# Reading a minibinder interface with a DUF928 protein

An arginine in a loop of the target, a DUF928 domain-containing protein from Cyanobacteriota, meets the binder in two ways: it lies against hydrophobic side chains and hydrogen-bonds to the backbone. The binder is a helical miniprotein of 63 residues. All structures and binding changes here are computed, and none has been checked by experiment.

Target sequence: MKFKPSQIALSVSLLSVVSISQFTSAQQRIRFTPPPSPSTSTPSDRGTGAGARGCDKEFAGLKALVPSPSPNDQWGLTVSDRPTIWFNIPTGVKAGTLVEWKLRNATNKVIYRTTTRLPKTDPGVVSFSIPESVAPLAVSTYQWDFAIYCESGTRDPNNPSDDIIDRPLVKKGRVQKVSVPPALQQELAEAKTPLDQAKAYARYGIWYDALTVLGKQIQTAQKPDKAILEAWNELLRQQKLEGKASATVTSCCKL

Starting binder: MEKDYAQEFERLLAEFEATGGDLDEPEAELRRFPAYRRFSRYSRLIRRNPNATDEEIERAVSA

In silico complex, binder last:
């Protein structure tokens, strides 16, 4: 009687050709690459927001949407001649609230200042831009100051008592202008969408420009694109900047 | 504008706090300092007129 060997050896060869090239996501999530931050010593920043009489409560959770590579040091890169700075104001802003926005050069000289009363602004993110009247920023590090004046207490603005100063809540940070890296310039030229532009900026550590591309899309749209909102929230999350109302970008502010 | 009255005031407050002062309860003595008075006049002016010119600011602060 002849023994026949089993057909087991042929059973699996056809399935081993299954391509695994589909493991890459259709869309990569936005990734911020933190650049090396410079050392800094700014003792005057220690008192930022400290001792404000109710201003911290009136503007609870107010935050500049800027990375903090070390405590009390908000800093990021731009390639823009006129970077935009973004702030989350979870409380919103009452109509007529006074703000002061300043930009200082590397020698601490004020090169731009504006003082204005804001419109009523619902809880959310506001933006402040440098106007075209300011010369394009040189490759250098600049400091911005944001002061918001609170109306806590019983002061009558038309009959000011002479004895009490309402100190503003002050936020400070730095913006470093750099030349566009050639590889980034190429990626931006190939970018087909604002989301692609924001991803390119984020990969090269250009925080202000990555955030601004997304923020301006949200600010100008009636119904913001879900992918843009997700990228906005993801950038903020990666830098621990998410907060109440940080997903809502308002139309404020024109300076 | 060459002068920054808010920065002058911030320096005064930092020195006051460094000597044990309470920034939530400013001393009457602190109000006598030139930097305090200049910032008080500055902040009062910009509350009434946010568009005040540098010349208007200097007049109000120096008055």
């Amino acid at each position: 009687m002849k023994f026949k060997p089993s057909q087991i050896a042929l059973s699996v060869s056809l399935l081993s050709v299954v391509s695994i090239s589909q493991f890459t996501s259709a869309q990569q999530r936005i990734r911020f690459t933190p650049p090396p931050s410079p050392s800094t010593s700014t003792p005057s920043d220690r008192g930022t927001g400290a001792g404000a009489r109710g201003c911290d409560k009136e503007f609870a959770g107010l935050k500049a949407l800027v990375p903090s590579p070390s405590p009390n040091d908000q800093w990021g890169l731009t390639v823009s001649d006129r970077p935009t700075i973004w702030f989350n104001i979870p409380t919103g802003v009452k109509a007529g609230t006074l703000v002061e926005w300043k930009l200082r050069n590397a020698t601490n000289k004020v090169i731009y200042r504006t003082t204005t009363r804001l419109p009523k602004t619902d809880p959310g993110v506001v933006s402040f831009s440098i106007p075209e009247s300011v010369a394009p920023l040189a490759v250098s590090t600049y400091q911005w100051d944001f002061a918001i004046y609170c109306e806590s207490g019983t002061r009558d603005p038309n009959n000011p008592s002479d004895d009490i100063i309402d100190r503003p809540l002050v936020k400070k940070g730095r913006v470093q202008k750099v030349s566009v890296p050639p590889a980034l310039q190429q990626e931006l030229a190939e970018a087909k969408t604002p989301l692609d532009q924001a991803k390119a900026y984020a990969r090269y550590g250009i925080w202000y420009d990555a955030l601004t591309v997304l923020g301006k899309q949200i600010q100008t749209a009636q119904k913001p694109d879900k992918a843009i909102l997700e990228a906005w929230n993801e950038l903020l999350r990666q830098q621990k900047l998410e907060g109440k109302a940080s997903a809502t970008v308002t139309s404020c502010c024109k300076l | 504008m060459e002068k920054d009255y808010a920065q002058e005031f911030e320096r005064l407050l930092a020195e006051f706090e460094a000597t044990g002062g309470d920034l939530d309860e400013p001393e009457a003595e602190l109000r006598r300092f030139p930097a305090y008075r200049r910032f008080s006049r500055y902040s009062r002016l910009i509350r009434r007129n946010p568009n005040a010119t540098d010349e208007e600011i200097e007049r109000a602060v120096s008055a």

That arginine is target Arg167. Binder Phe9 and Leu13 rest on it, while binder Asp4 and Glu10 pair with basic residues on the target's strands. Binder helix 3 reaches from target Ile165 to target Leu98, Thr115 and Tyr149. Each mutant is built on and compared with the baseline, the best design so far.

## S40Y

S40Y is disfavored by the calculation and is not kept. Binder Ser40, in helix 3, only grazes target Ile165, and the tyrosine mutant has no reliable bound model. The large ring may lack room beside this target loop.

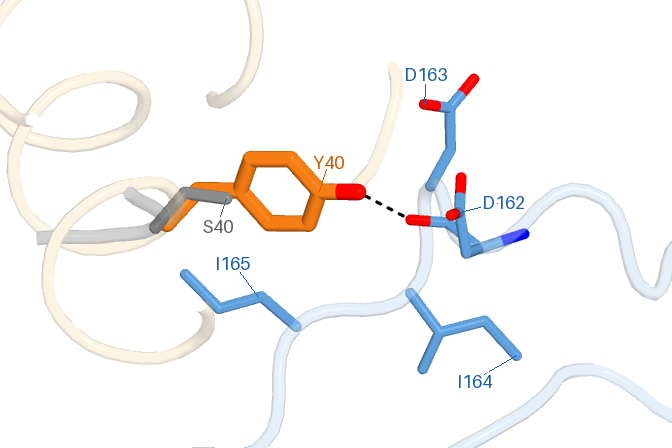
S40Y, with the old side chain in gray, the new one in orange, and target Asp162, Asp163, Ile164 and Ile165 in blue. In every panel, a dashed line is a polar contact in that particular model; the text counts only contacts that most of the models share.

## E10W, L13F and Y36K

With E10W, L13F and Y36K, predicted affinity is far lower, so the baseline stands. In the baseline, binder Glu10 forms a salt bridge with target Lys172, while binder Leu13 and Tyr36 lie against target Arg167 and Ile165, respectively. The mutant cannot be placed with confidence. Losing a charge pair or the aromatic cover on an isoleucine could each be responsible.

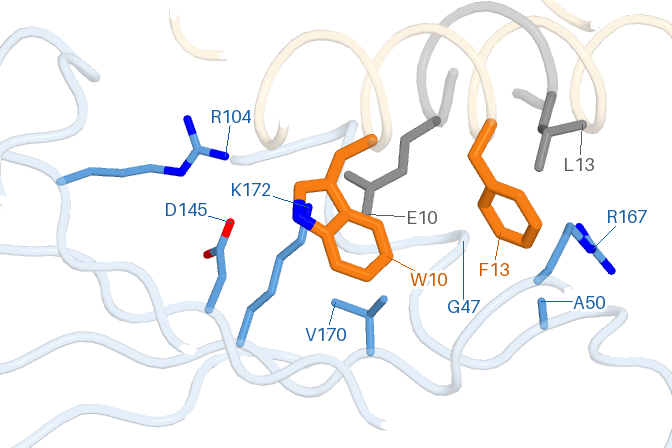
E10W and L13F laid onto the earlier pose, near target Arg167, Val170 and Lys172.

## F9I, S40M and I46L

The F9I, S40M and I46L mutant is predicted to bind far more weakly and is dropped. Binder Phe9 normally covers target Ile165 and Arg167, and binder Ile46 sits among target Leu98, Thr115 and Tyr149. Both positions stay hydrophobic, so shape may matter, but the added bulk at binder position 40 is also suspect. No dependable pose separates these explanations.

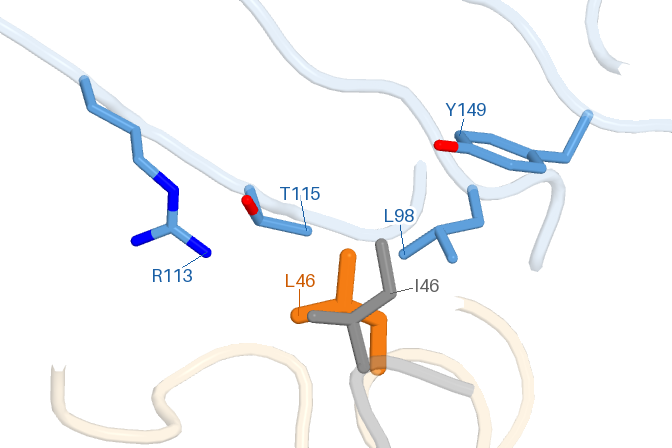
I46L with target Leu98, Arg113, Thr115 and Tyr149.

## F9W and R44K

F9W with R44K is favored by the calculation, and both enter the baseline. Binder Trp9, in helix 1, still lies on target Ile165 and trades contact with target Arg167 for a hydrogen bond to the backbone of target Asp166, something a phenyl ring cannot donate. Binder Lys44, in helix 3, brushes target Asp162, whereas arginine had no steady partner. This comparison alone cannot divide the credit.

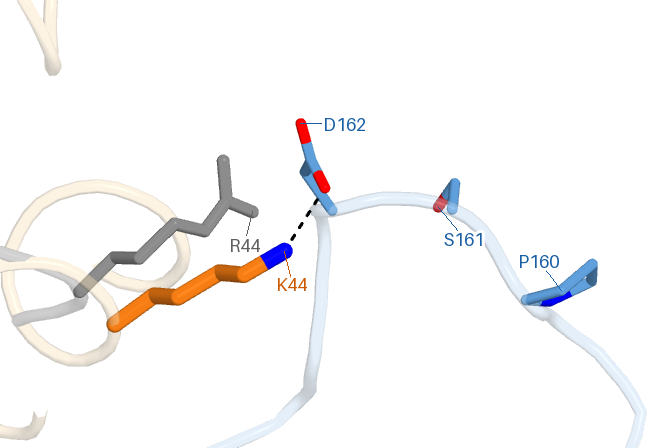
R44K with target Pro160, Ser161 and Asp162.

## K44R

Reversing one substitution, K44R, makes predicted affinity far lower, so Lys44 stays. Lysine evidently matters in this background, but local contacts do not show why, since either side chain just skims target Asp162. Farther away, binder Pro50 loses contact with target Arg117, and binder Asp54 loses its salt bridge with target Arg113.

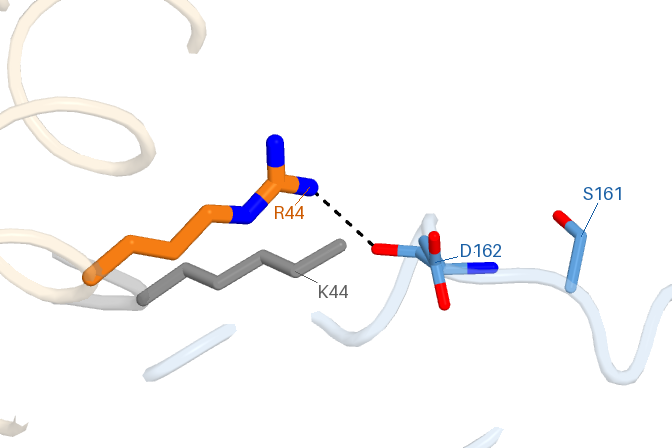
K44R with target Ser161 and Asp162.

## Q7S, R47P and N51D

Q7S, R47P and N51D together are strongly disfavored and are discarded. Binder Gln7 and Asn51 hardly reach the target. Binder Arg47, however, lies on target Tyr149, pairs with target Asp166 and hydrogen-bonds through its backbone to target Arg117. Proline removes that side chain and may distort helix 3, a plausible reason why no trustworthy pose emerges.

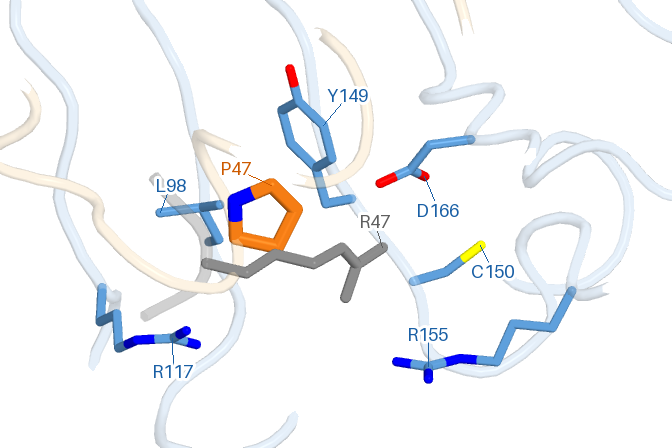
R47P laid onto the earlier pose, near target Arg117, Tyr149 and Asp166.

## L23F, E27L and I57L

The mutant carrying L23F, E27L and I57L is predicted to bind much more weakly, leaving the baseline unchanged. Beforehand, the backbone of binder Leu23 bonds to target Arg167, binder Glu27 in helix 2 leans on target Ile165, and binder Ile57 grazes target Arg113. The mutant's placement is uncertain, and the cause is unresolved.

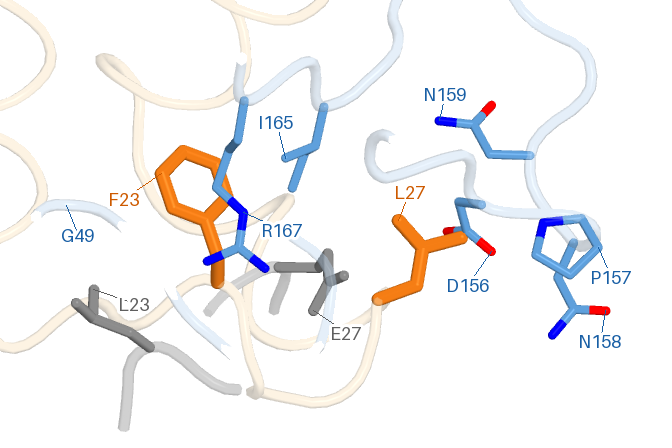
L23F and E27L laid onto the earlier pose, near target Ile165 and Arg167.

## A6L

The A6L mutant is predicted to bind more tightly and becomes the baseline. Binder Ala6, in helix 1, scarcely reaches target Lys102, whereas leucine extends onto target Pro168 and Val170. Covering this nonpolar patch probably explains the gain, even though binder Tyr36 and Ser40 lose contacts with target Asp163 and Ile164.

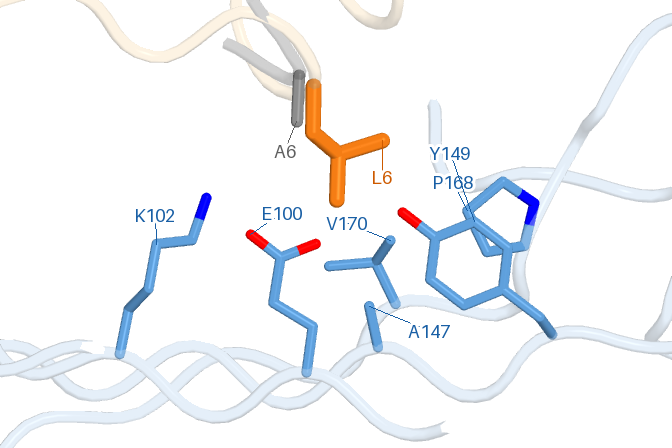
A6L with target Lys102, Pro168 and Val170.

## K44R alongside Leu6

On this baseline, K44R leaves predicted affinity about the same, and Lys44 is retained. Binder Lys44 now forms a salt bridge with target Asp163. Arginine instead bonds to the backbone of target Asp162 and touches target Ile164, which may compensate. The same substitution can thus fare very differently in two backgrounds.

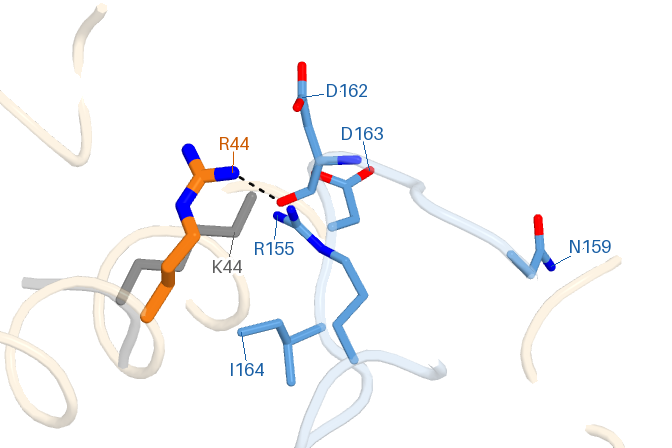
K44R with target Asp162, Asp163 and Ile164.

## D4N

D4N is strongly disfavored by the calculation, so Asp4 remains. This residue in the binder's opening loop forms salt bridges with target Lys102 and Arg104, which asparagine merely brushes. The two side chains are nearly the same size, so the lost negative charge is the likely cause.

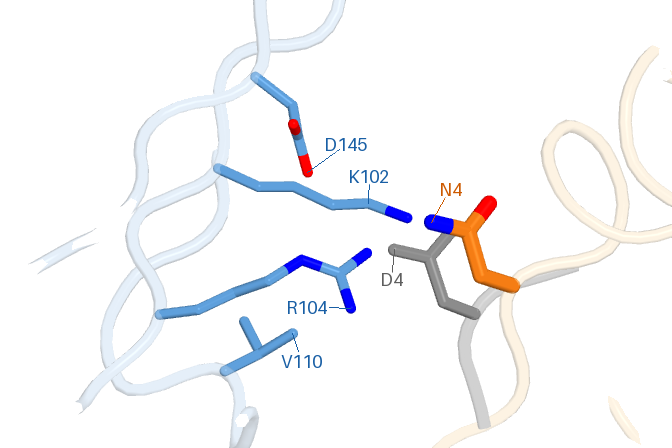
D4N with target Lys102, Arg104 and Asp145.

## Y36F and R47I

Predicted affinity is much lower with Y36F and R47I, and neither is kept. Binder Tyr36, which rests on target Ile165, loses only a hydroxyl. Isoleucine at binder position 47 cannot pair with target Asp166, and its branching may suit helix 3 poorly. Without a credible bound model, neither substitution can be singled out.

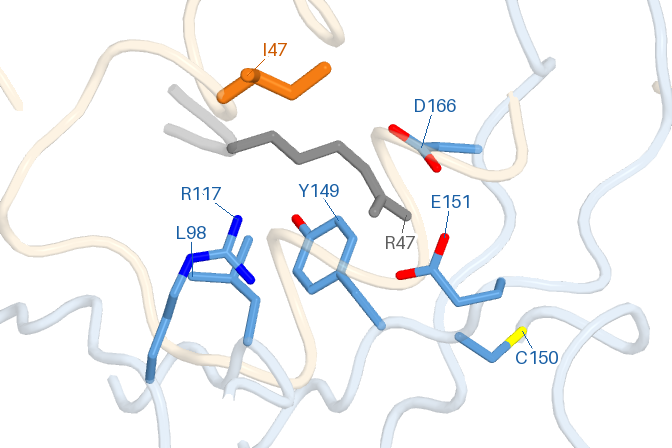
R47I laid onto the earlier pose, near target Leu98, Arg117 and Asp166.

## E10D, E17R and F39Y

Combining E10D, E17R and F39Y gives far weaker predicted binding, and the baseline holds. The binder shifts, and its shorter Asp10 pairs with target Arg167 instead of Lys172. Binder Tyr39 bonds to the backbone of target Asp166 but leaves target Tyr149 and Pro168, a nonpolar setting that may suit phenylalanine better. Binder position 17 has no steady partner before or after.

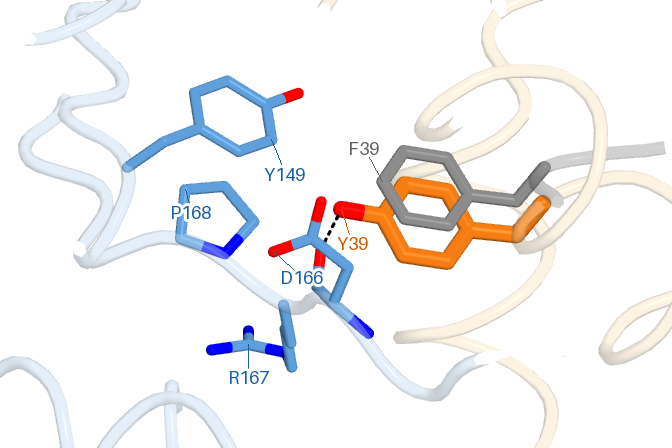
F39Y with target Tyr149, Asp166, Arg167 and Pro168.

## P26Y

P26Y makes little difference to predicted affinity and is not adopted. Binder Pro26, in helix 2, only skims target Ile165, and tyrosine finds no lasting contact. The position appears peripheral.

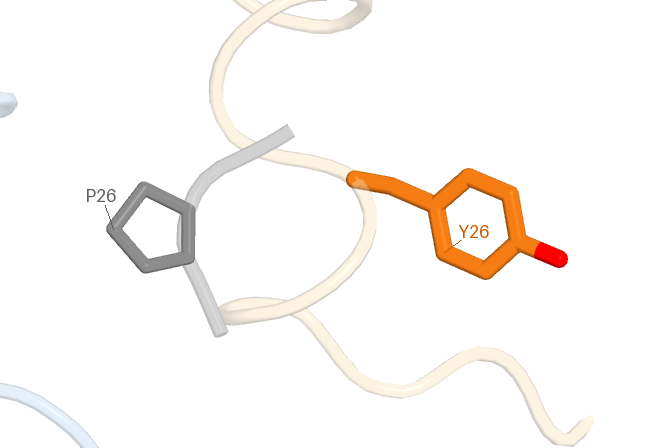
P26Y with the old binder laid onto the new pose, and no target residue near enough to draw.

## L6R and D24W

L6R with D24W is heavily disfavored and is set aside. In a shifted pose, binder Arg6 gives up target Pro168 and Val170 for salt bridges with target Glu100 and Asp145, but also approaches the positive target Lys102 and Arg104. Repulsion and lost packing may outweigh the new pairs. Binder Trp24, now against target Arg53 and Thr154, could also contribute.

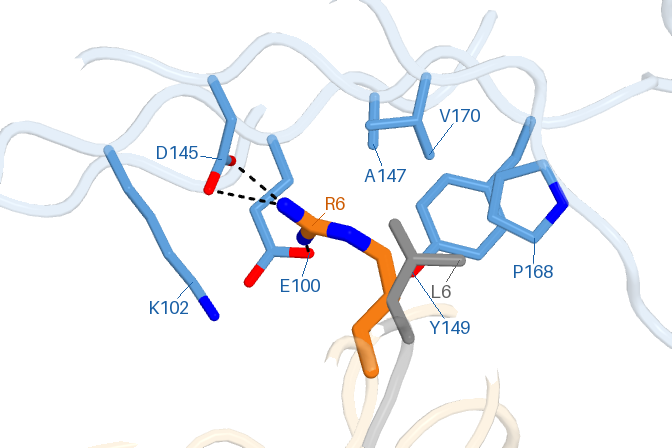
L6R with target Glu100, Lys102, Asp145 and Val170.

## L23Y

The L23Y mutant is predicted to bind about as tightly as the baseline, which stays. In a binder loop, Leu23 touches target Arg53 and bonds through its backbone to target Arg167. Tyrosine keeps neither contact, suggesting that both are dispensable here.

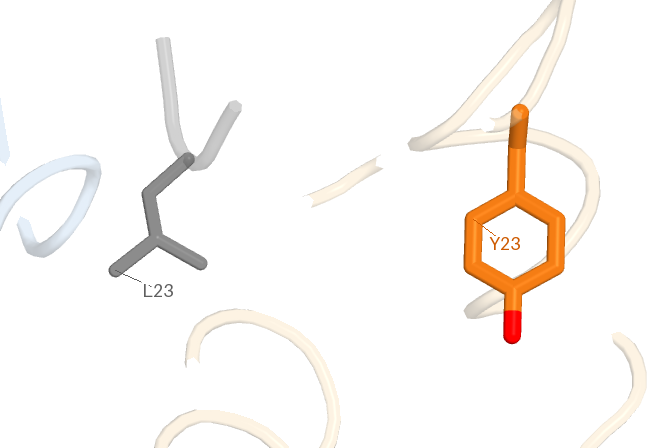
L23Y with the old binder laid onto the new pose, and no target residue near enough to draw.

## E2P, W9F and R47Q

Predicted affinity is higher with E2P, W9F and R47Q, and all three are carried forward. Binder Pro2 lies on target Arg113, whereas glutamate only grazed target Lys109, and binder Met1 gains target Val110 and Tyr112. Binder Phe9 loses tryptophan's hydrogen bond but rests on target Thr48 and Arg167. Binder Gln47 gives up the salt bridge, touches target Leu98 and keeps its backbone bond to target Arg117. The new N-terminal packing may help, although no substitution is tested alone.

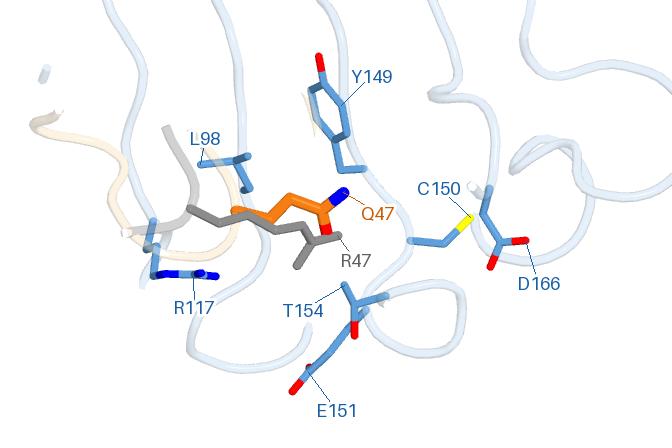
R47Q with target Leu98, Arg117, Tyr149 and Asp166.

## M1V, L6F and E27I

M1V, L6F and E27I are strongly disfavored as a set and are not kept. Valine may be too short to preserve binder Met1's contacts, and phenylalanine may crowd target Val170. Isoleucine cannot replace binder Glu27's salt bridge with target Arg167. The mutant has no reliable pose against which to check these ideas.

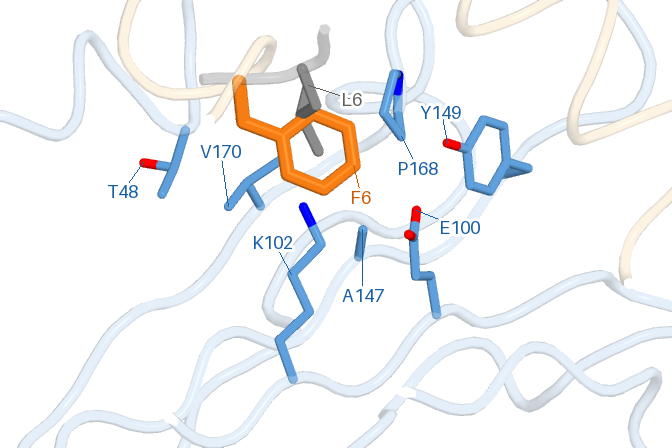
L6F with target Tyr149, Pro168 and Val170.

## The resulting design

The best design carries E2P, A6L, R44K and R47Q. It is predicted to bind far more tightly than the start, with a confidently modelled interface.

Final binder: MPKDYLQEFERLLAEFEATGGDLDEPEAELRRFPAYRRFSRYSKLIQRNPNATDEEIERAVSA

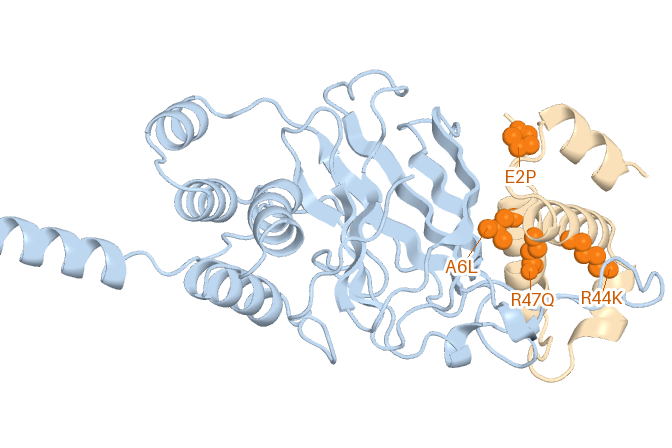
The final complex, with the target in pale blue, the binder in pale orange, and side chains that differ from the start as orange spheres.

## What this target wants

Single substitutions give the clearest guidance. The predictions favor a negative charge at binder position 4, facing target Lys102 and Arg104, and a medium-sized aliphatic residue at binder position 6, against target Val170. At binder position 44, beside target Asp162 and Asp163, lysine matches or beats arginine. Serine is preferred to bulky tyrosine at binder position 40, while binder positions 23 and 26 accept tyrosine without gain.

The remaining evidence comes from combined substitutions and modelled contacts, so it is less certain. The predictions favor hydrophobic binder Tyr36, Phe39, Ile46 and Pro50 across target Ile165, Pro168, Tyr149 and Leu98, with binder Tyr42 hydrogen-bonding to target Glu100 and Arg113. They also favor an aromatic ring at binder position 9, glutamates at binder positions 10 and 27 for target Lys172 and Arg167, and an N-terminus that lies against the target. Binder position 47 accommodates arginine or glutamine, both long and polar.

The calculation argues against neutralizing binder Asp4. More tentatively, it disfavors arginine or phenylalanine at binder position 6, tyrosine at 39, and proline or isoleucine at 47.